Interviewer: The target is a plasmid stabilization protein from Nocardioidaceae: MTYQVVWADEALQSAEAYVDDDPIGLIQVFDTVDTLTETPRDVGAYAWGKDRYRLRVGRYRIIYVVEERRVTVAVIHLGRRSI

The starting design is a 94-residue minibinder: MKISKKDLEKLKKLIEFTREVAKNVPENKKEVDYYAKEAELLIEKFKKGGDVKKIIKRLNELVDEAADNIGSDALGESILTLLELRDIIEKAQQ

Predicted complex (target, then binder):
């Protein structure tokens, strides 16, 4: 079963802001998020509740929700560590 | 722009639920209380016509800090409360 990935507007705006100074990091973020279409409950992500996940990709933190009834992974937040 | 009564009640319930979960994880009670107080302060700043860009920036900083250290359901619920507040504020400004 293949899940659809949907990005919340705020998360996508963050990605667009980050791509200017860290395009390689954002490629890794998008590649990892794309794997969620086949494996929405990523074993490496921290899970809480029944459908919330925090995924680490390099210095990025992705918060997503698995909506099983809609066969959808909703990316609701993308942030990164400030250095 | 104003936060609706329905959205305020939702936020109060989320904060209350997070504190209830924290009762079962006492080592995180201090952090949960901190994030709840920060959320309440930002709600008040928004009601008083505070700078929305600065409020959203602060919310994102709080979420990123909590997300980096998440290790319990109580802190996970704190993150969800902060994200819900961010969404409500964004909706209220437009």
């Amino acid at each position: 079963m293949t899940y659809q990935v949907v990005w919340a507007d705020e998360a996508l705006q963050s990605a667009e802001a980050y791509v200017d100074d860290d395009p390689i990091g954002l490629i890794q973020v998008f590649d990892t998020v794309d794997t969620l279409t086949e494996t929405p409950r990523d074993v490496g992500a921290y899970a809480w509740g029944k459908d919330r996940y925090r995924l680490r990709v390099g210095r990025y933190r992705i918060i997503y929700v698995v909506e099983e009834r809609r066969v959808t992974v909703a990316v609701i937040h993308l942030g990164r560590r400030s250095i | 722009m104003k936060i609706s009564k329905k959205d305020l009640e939702k936020l109060k319930k989320l904060i209350e639920f997070t504190r209830e979960v924290a009762k079962n994880v006492p080592e995180n009670k201090k952090e949960v209380d901190y994030y709840a107080k920060e959320a309440e302060l930002l709600i008040e700043k928004f009601k008083k016509g505070g700078d929305v860009k600065k409020i959203i920036k602060r919310l994102n900083e709080l979420v990123d800090e909590a997300a980096d250290n998440i290790g319990s359901d109580a802190l996970g619920e704190s993150i969800l409360t902060l994200l819900e507040l961010r969404d409500i504020i964004e909706k209220a400004q437009q």

How does it sit on the target?

Designer: It lays helices 3 and 4, and the loop between them, across the target's strands. These structures and binding outcomes are all predictions, with no measurements behind them.

On helix 3, Val63 and Asp64 meet target His77, Ala67 makes a backbone hydrogen bond to target Arg54, and Asp68 forms salt bridges with target Arg61 and Arg81. The loop lies against target Tyr46, Trp48 and Arg54. On helix 4, Gly76 and Leu80 meet target Trp48, Leu83 and Arg86 reach target Ile76 and His77, and Glu90 sits beside target Glu10.

Interviewer: Call the best design so far the parent. Tell me if the swap L83Y, in helix 4, compromises binding.

Designer: Yes, predicted binding is severely compromised. The binder's Leu83 nestles against target Ile63, Ile76 and His77, whereas the tyrosine mutant has no reliable bound arrangement. A larger, rigid ring probably doesn't fit this mostly nonpolar patch.

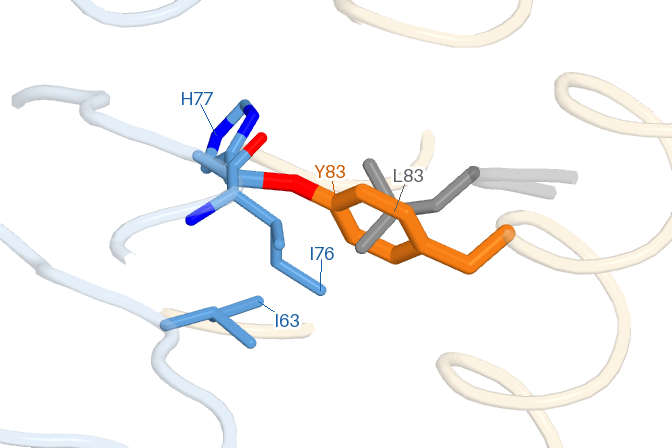
L83Y, with the old side chain in gray, the new one in orange, and target Ile63, Ile76 and His77 in blue. These views use one predicted model apiece and draw its polar contacts as dashes; the discussion ignores those that don't recur across predictions.

Interviewer: What is the expected outcome of A67W with I79M, relative to the parent?

Designer: Likely much impaired. In the parent, Ala67 bonds through its backbone to target Arg54, and Ile79 on helix 4 grazes target Ile63. The mutant can't be placed with confidence. Tryptophan may be too bulky, but either swap could be responsible.

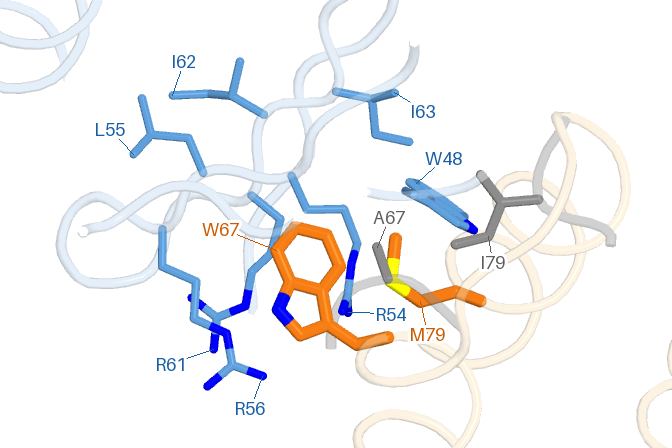
A67W and I79M, with target residues including Trp48, Arg54, Arg61 and Ile63.

Interviewer: Which better describes the L80M mutant: a stronger binder than the parent, or a weaker one?

Designer: A far stronger one, as modelled. Leu80 on helix 4 rests against target Trp48 and Arg52. Methionine keeps those contacts and also reaches target Ile76. Its longer, unbranched chain seems able to bridge neighbouring nonpolar surfaces. L80M is carried forward.

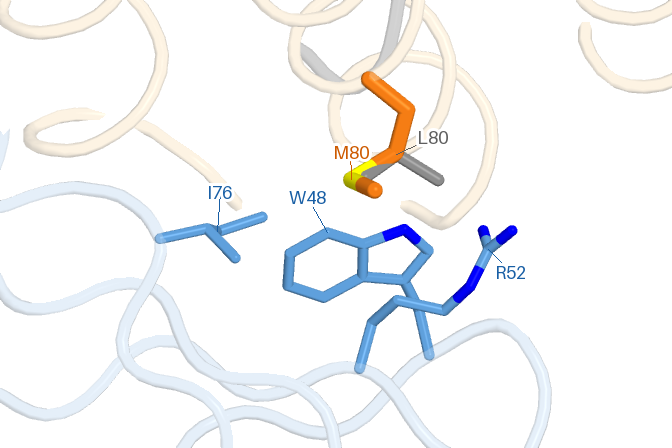
L80M, with target Trp48, Arg52 and Ile76.

Interviewer: If the binder carried V63Y and A67Q, would binding get stronger?

Designer: No, it is predicted to weaken sharply. The parent's Val63 leans on target His77 and its Ala67 bonds to target Arg54, but the mutant finds no convincing position. Both swaps enlarge helix 3's contact face, so crowding is plausible, though I can't separate their effects.

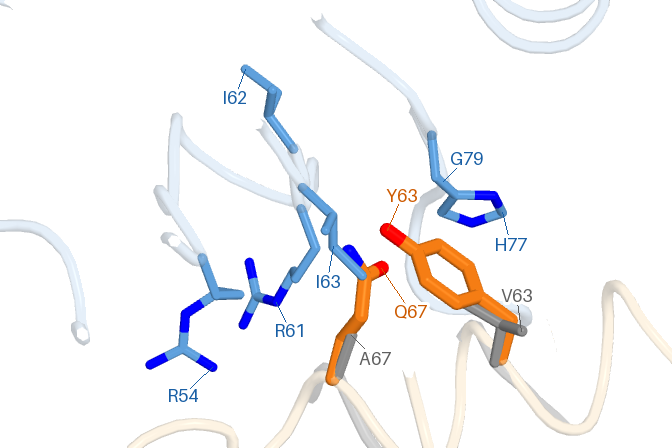
V63Y and A67Q laid onto the parent's pose, with target residues including Arg54, Arg61 and His77.

Interviewer: Does D73M with I79Q compromise binding?

Designer: Yes, heavily, in the prediction. On the parent's helix 4, Asp73 skims the target from Tyr46 to Gly49, and Ile79 now rests on target Ile63. How the mutant docks is uncertain. Removing an aspartate near the helix start could hurt, as could putting a polar amide against isoleucine.

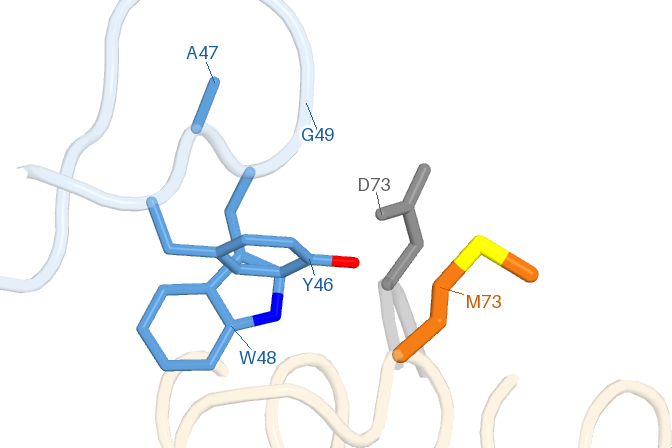
D73M, with target Tyr46, Ala47, Trp48 and Gly49.

Interviewer: Give me the expected outcome of A67M.

Designer: Likely impaired relative to the parent. Methionine keeps the backbone bond to target Arg54 and adds packing against target Arg54, Arg61, Ile63 and His77. However, the binder's Asp68 stops packing against target Arg81. The extra bulk may disturb helix 3's seating by more than the new contacts repay.

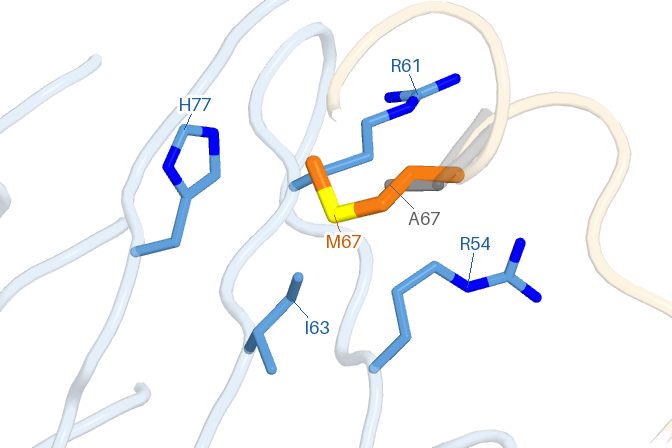
A67M, with target Arg54, Arg61, Ile63 and His77.

Interviewer: Is the loop mutant G71P a stronger binder or a weaker one?

Designer: Neither; it is predicted to bind equivalently. The binder's Gly71 makes a backbone hydrogen bond to target Tyr46. Proline replaces that with packing against target Tyr46 and Arg54, while binder Ile70 loses its contact with target Trp48. The gains and losses appear to cancel, and the parent stays.

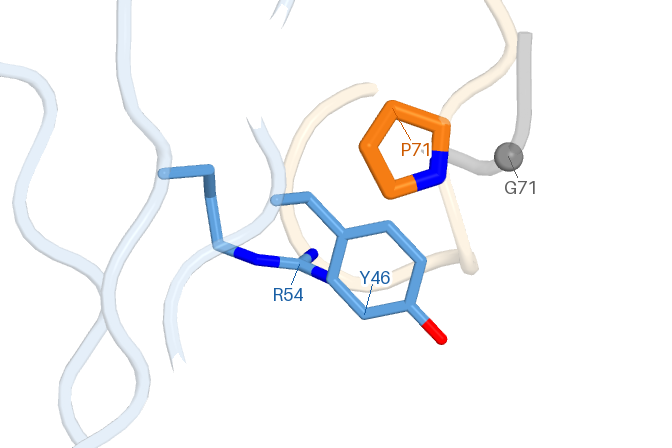
G71P, with target Tyr46 and Arg54.

Interviewer: Would binding get stronger with M80F?

Designer: No, it is expected to weaken instead. The binder's Met80 spans target Trp48, Arg52 and Ile76, and phenylalanine retains only Arg52. A stiff ring apparently can't follow this surface as a flexible chain does.

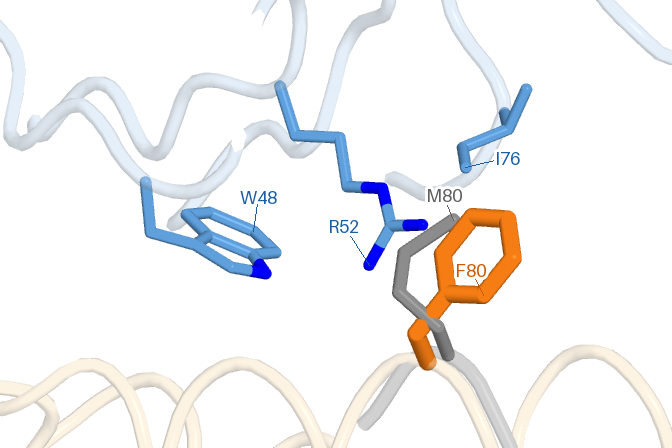
M80F, with target Trp48, Arg52 and Ile76.

Interviewer: Tell me if D73N with L83F compromises binding.

Designer: Yes, computed binding falls steeply. The parent's Asp73 brushes the target around Tyr46, and its Leu83 sits on target Ile76 and His77. No trustworthy pose emerges for the mutant. A ring at binder position 83 recalls L83Y, but the lost charge at 73 could also contribute.

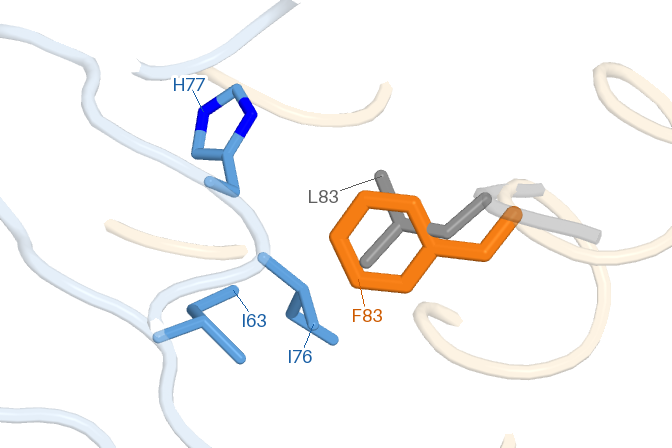
L83F, with target Ile63, Ile76 and His77.

Interviewer: What do you expect from G71L, relative to the parent?

Designer: Likely improved binding. Leucine trades glycine's backbone bond to target Tyr46 for packing against target Tyr46 and Arg54, and binder Asp73 gains a hydrogen bond to that tyrosine. Proline reaches the same residues without benefit, so leucine may supply the nonpolar cover while leaving the loop freer to settle. G71L joins L80M in the parent.

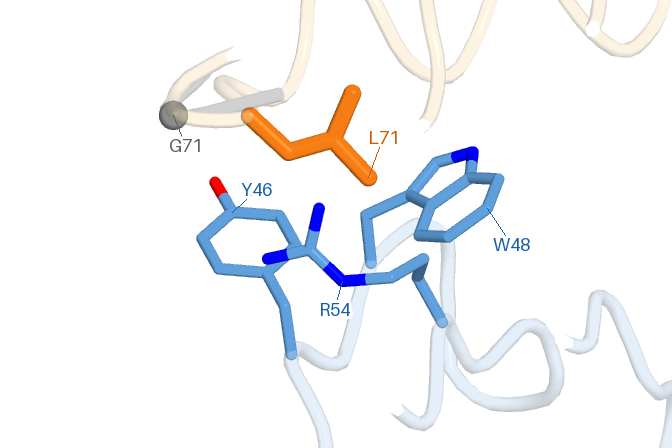
G71L, with target Tyr46, Trp48 and Arg54.

Interviewer: Which describes E90L, near the end of helix 4: stronger or weaker?

Designer: Neither; modelled binding is about the same. The binder's Glu90 touches target Glu10, putting negative charges close together. Leucine keeps the contact without the charge, yet that brings no clear gain. The parent is unchanged.

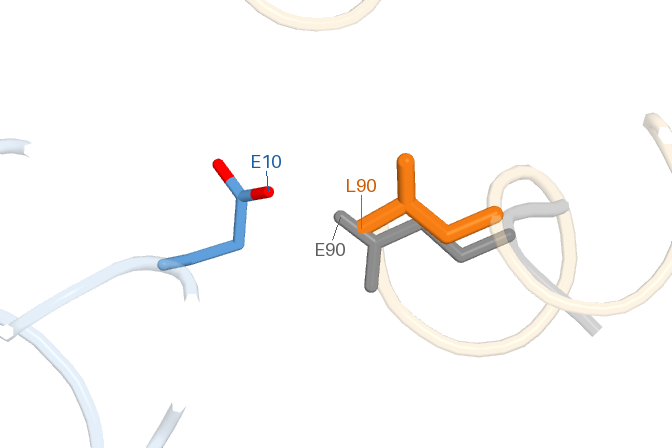
E90L, with target Glu10.

Interviewer: If the binder carried V63M, would it bind more strongly?

Designer: No, it is predicted to bind far more weakly. The binder's Val63 sits against target His77, which methionine hardly touches. Binder Asn60 and Leu83 also lose their packing on that histidine, and binder Arg86 loses its hydrogen bond to it. The longer chain seems to unsettle the whole cluster.

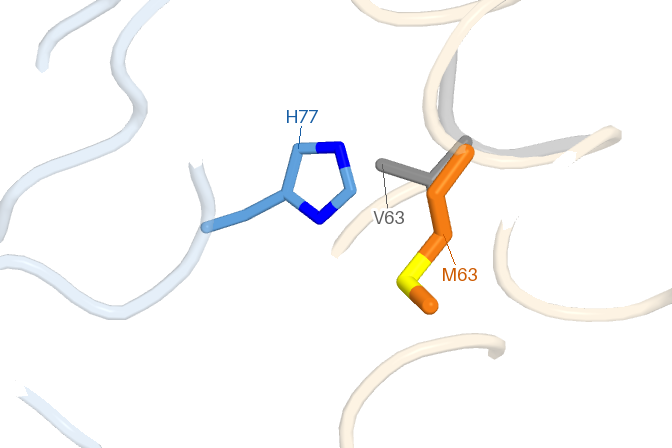
V63M, with target His77.

Interviewer: Does E65D, on helix 3, compromise binding?

Designer: No, predicted binding is intact. Neither glutamate nor aspartate makes a lasting target contact here, so shortening the side chain while keeping its charge probably matters little. The parent keeps Glu65.

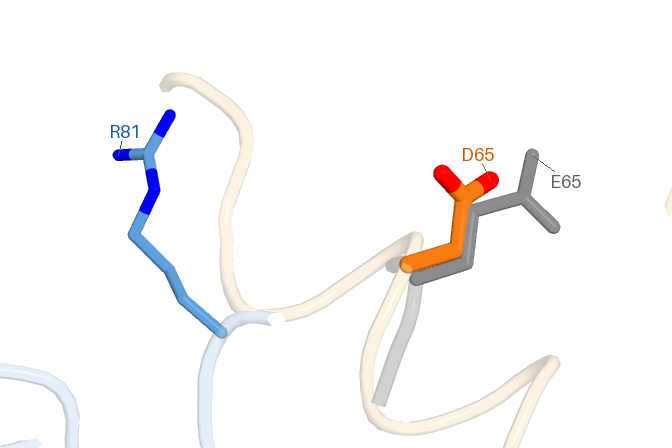
E65D, with target Arg81.

Interviewer: Give me the expected outcome of S72A, in the loop.

Designer: Likely greatly impaired. The binder's Ser72 only grazes target Tyr46, and alanine only grazes target Trp48 and Arg54, but the surroundings rearrange. Binder Ala67, Asp73 and Gly76 lose their hydrogen bonds to target Arg54, Tyr46 and Trp48, respectively. Asp73 instead packs against target Tyr46 and pairs with target Arg54, while binder Ile79 meets target Trp48. I infer that serine's hydroxyl helps hold the loop in shape.

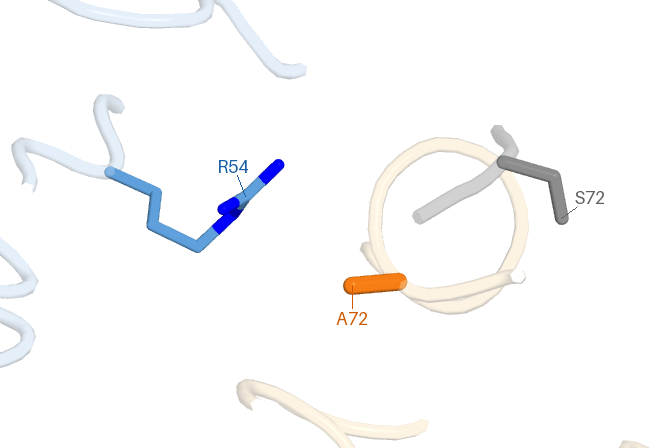
S72A, with the parent laid onto the mutant's pose, beside target Arg54.

Interviewer: Is the mutant with N69K and E90L stronger than the parent, or weaker?

Designer: A stronger binder, by prediction. In the binder's loop, Lys69 keeps asparagine's backbone bond to target Arg54, while Leu90 again removes the like charge beside target Glu10. E90L alone makes little difference on this parent, which points to N69K or to the combination, though the contacts don't show why. Both swaps are carried forward.

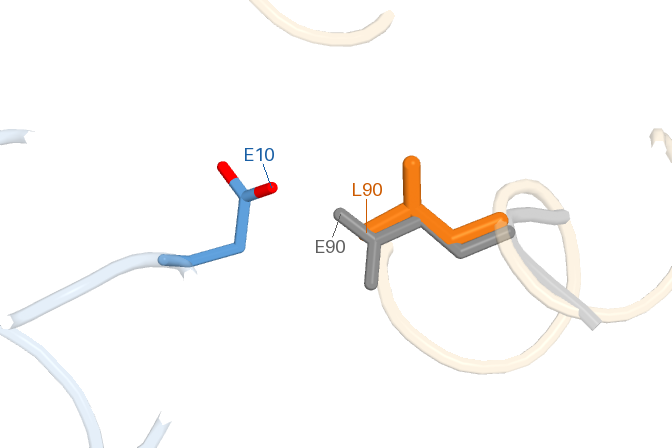
E90L, beside target Glu10.

Interviewer: Would I79V with R86Y make binding stronger?

Designer: No, it is expected to become much weaker. The parent's Ile79 contacts target Ile63. Its Arg86 lies against target Glu10 and hydrogen-bonds to target His77 and the backbone of target Ile76. The mutant has no dependable placement. Valine has less reach, and tyrosine is unlikely to reproduce arginine's bonds, so either could be costly.

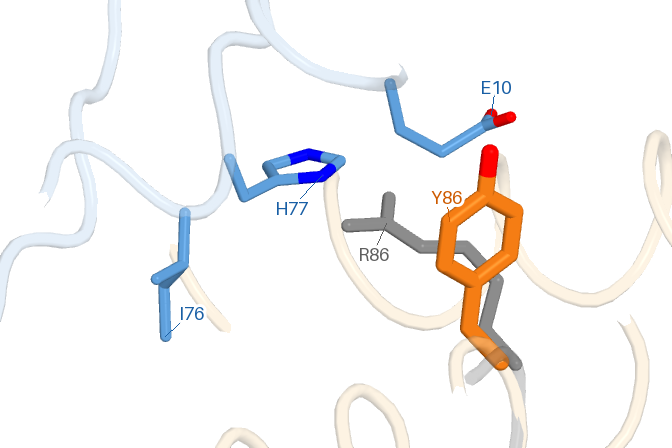
R86Y laid onto the parent's pose, with target Glu10, Ile76 and His77.

Interviewer: Tell me if L83H compromises binding.

Designer: Yes, modelled binding suffers badly. The binder's Leu83 touches target Ile76 and His77, but histidine keeps only Ile76. Binder Asn60 also comes off target His77, and binder Ile79 off target Ile63. As with tyrosine, a flat ring with polar atoms seems a poor substitute for leucine's branched, nonpolar shape.

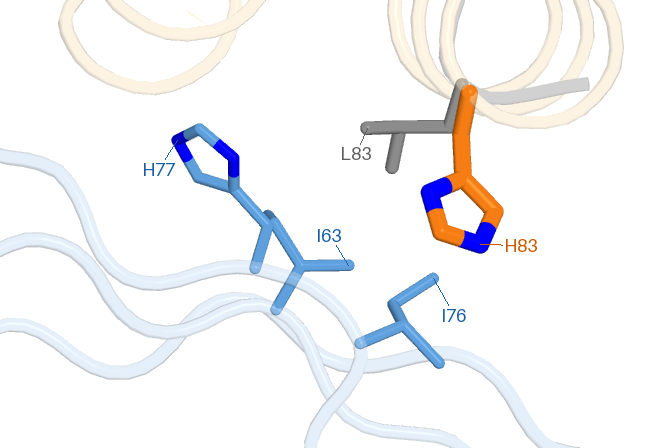
L83H, with target Ile63, Ile76 and His77.

Interviewer: What is the expected outcome of A67L?

Designer: Likely impaired relative to the parent. The binder's Ala67 bonds to target Arg54 and now touches target Arg61. Leucine keeps those contacts and adds packing against target Arg54 and Ile63. Binder Leu71 gains a backbone bond to target Tyr46, but binder Asp73 loses a hydrogen bond there, and binder Ile79 leaves target Ile63. As with methionine, added bulk appears to displace other contacts.

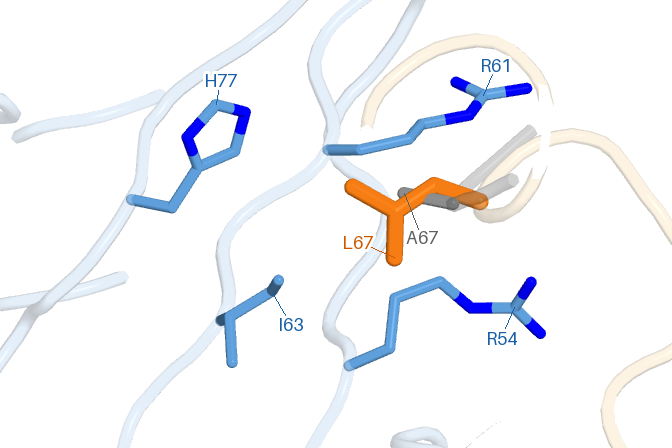
A67L, with target Arg54, Arg61, Ile63 and His77.

Interviewer: Which design comes out best overall?

Designer: The one carrying N69K, G71L, L80M and E90L. It is predicted to bind far better than the start, with a confidently modelled interface.

Its sequence is: MKISKKDLEKLKKLIEFTREVAKNVPENKKEVDYYAKEAELLIEKFKKGGDVKKIIKRLNELVDEAADKILSDALGESIMTLLELRDIILKAQQ

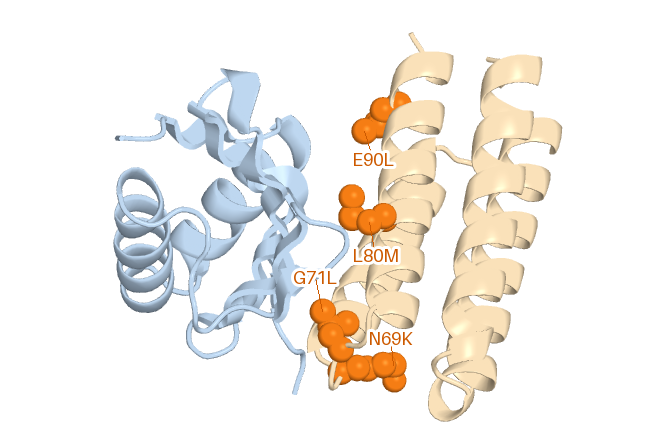
The whole final complex, with the target in pale blue, the binder in pale orange, and side chains that differ from the start as orange spheres.

Interviewer: So what does this target want from a binder?

Designer: The predictions favor nonpolar side chains shaped to its strands: flexible methionine at binder position 80 across target Trp48, Arg52 and Ile76, leucine at 71 against target Tyr46 and Arg54, and leucine at 83 on target Ile76 and His77. On helix 3 they favor the compact Val63 and Ala67.

Around that packing, the best model keeps polar partners: binder Asp64 and Arg86 for target His77, binder Asp68 for target Arg61 and Arg81, binder Asp73 for target Tyr46, and binder Glu77 for target Arg52. The predictions also favor keeping the binder's Ser72, despite its faint contact, and taking Lys69 and Leu90 together.

They disfavor rings at binder positions 80 and 83, and longer side chains at 63 and 67. At 67, a larger residue touches more of the target and still lowers predicted binding, so judge each swap by the contacts its neighbours keep as well as by those it adds.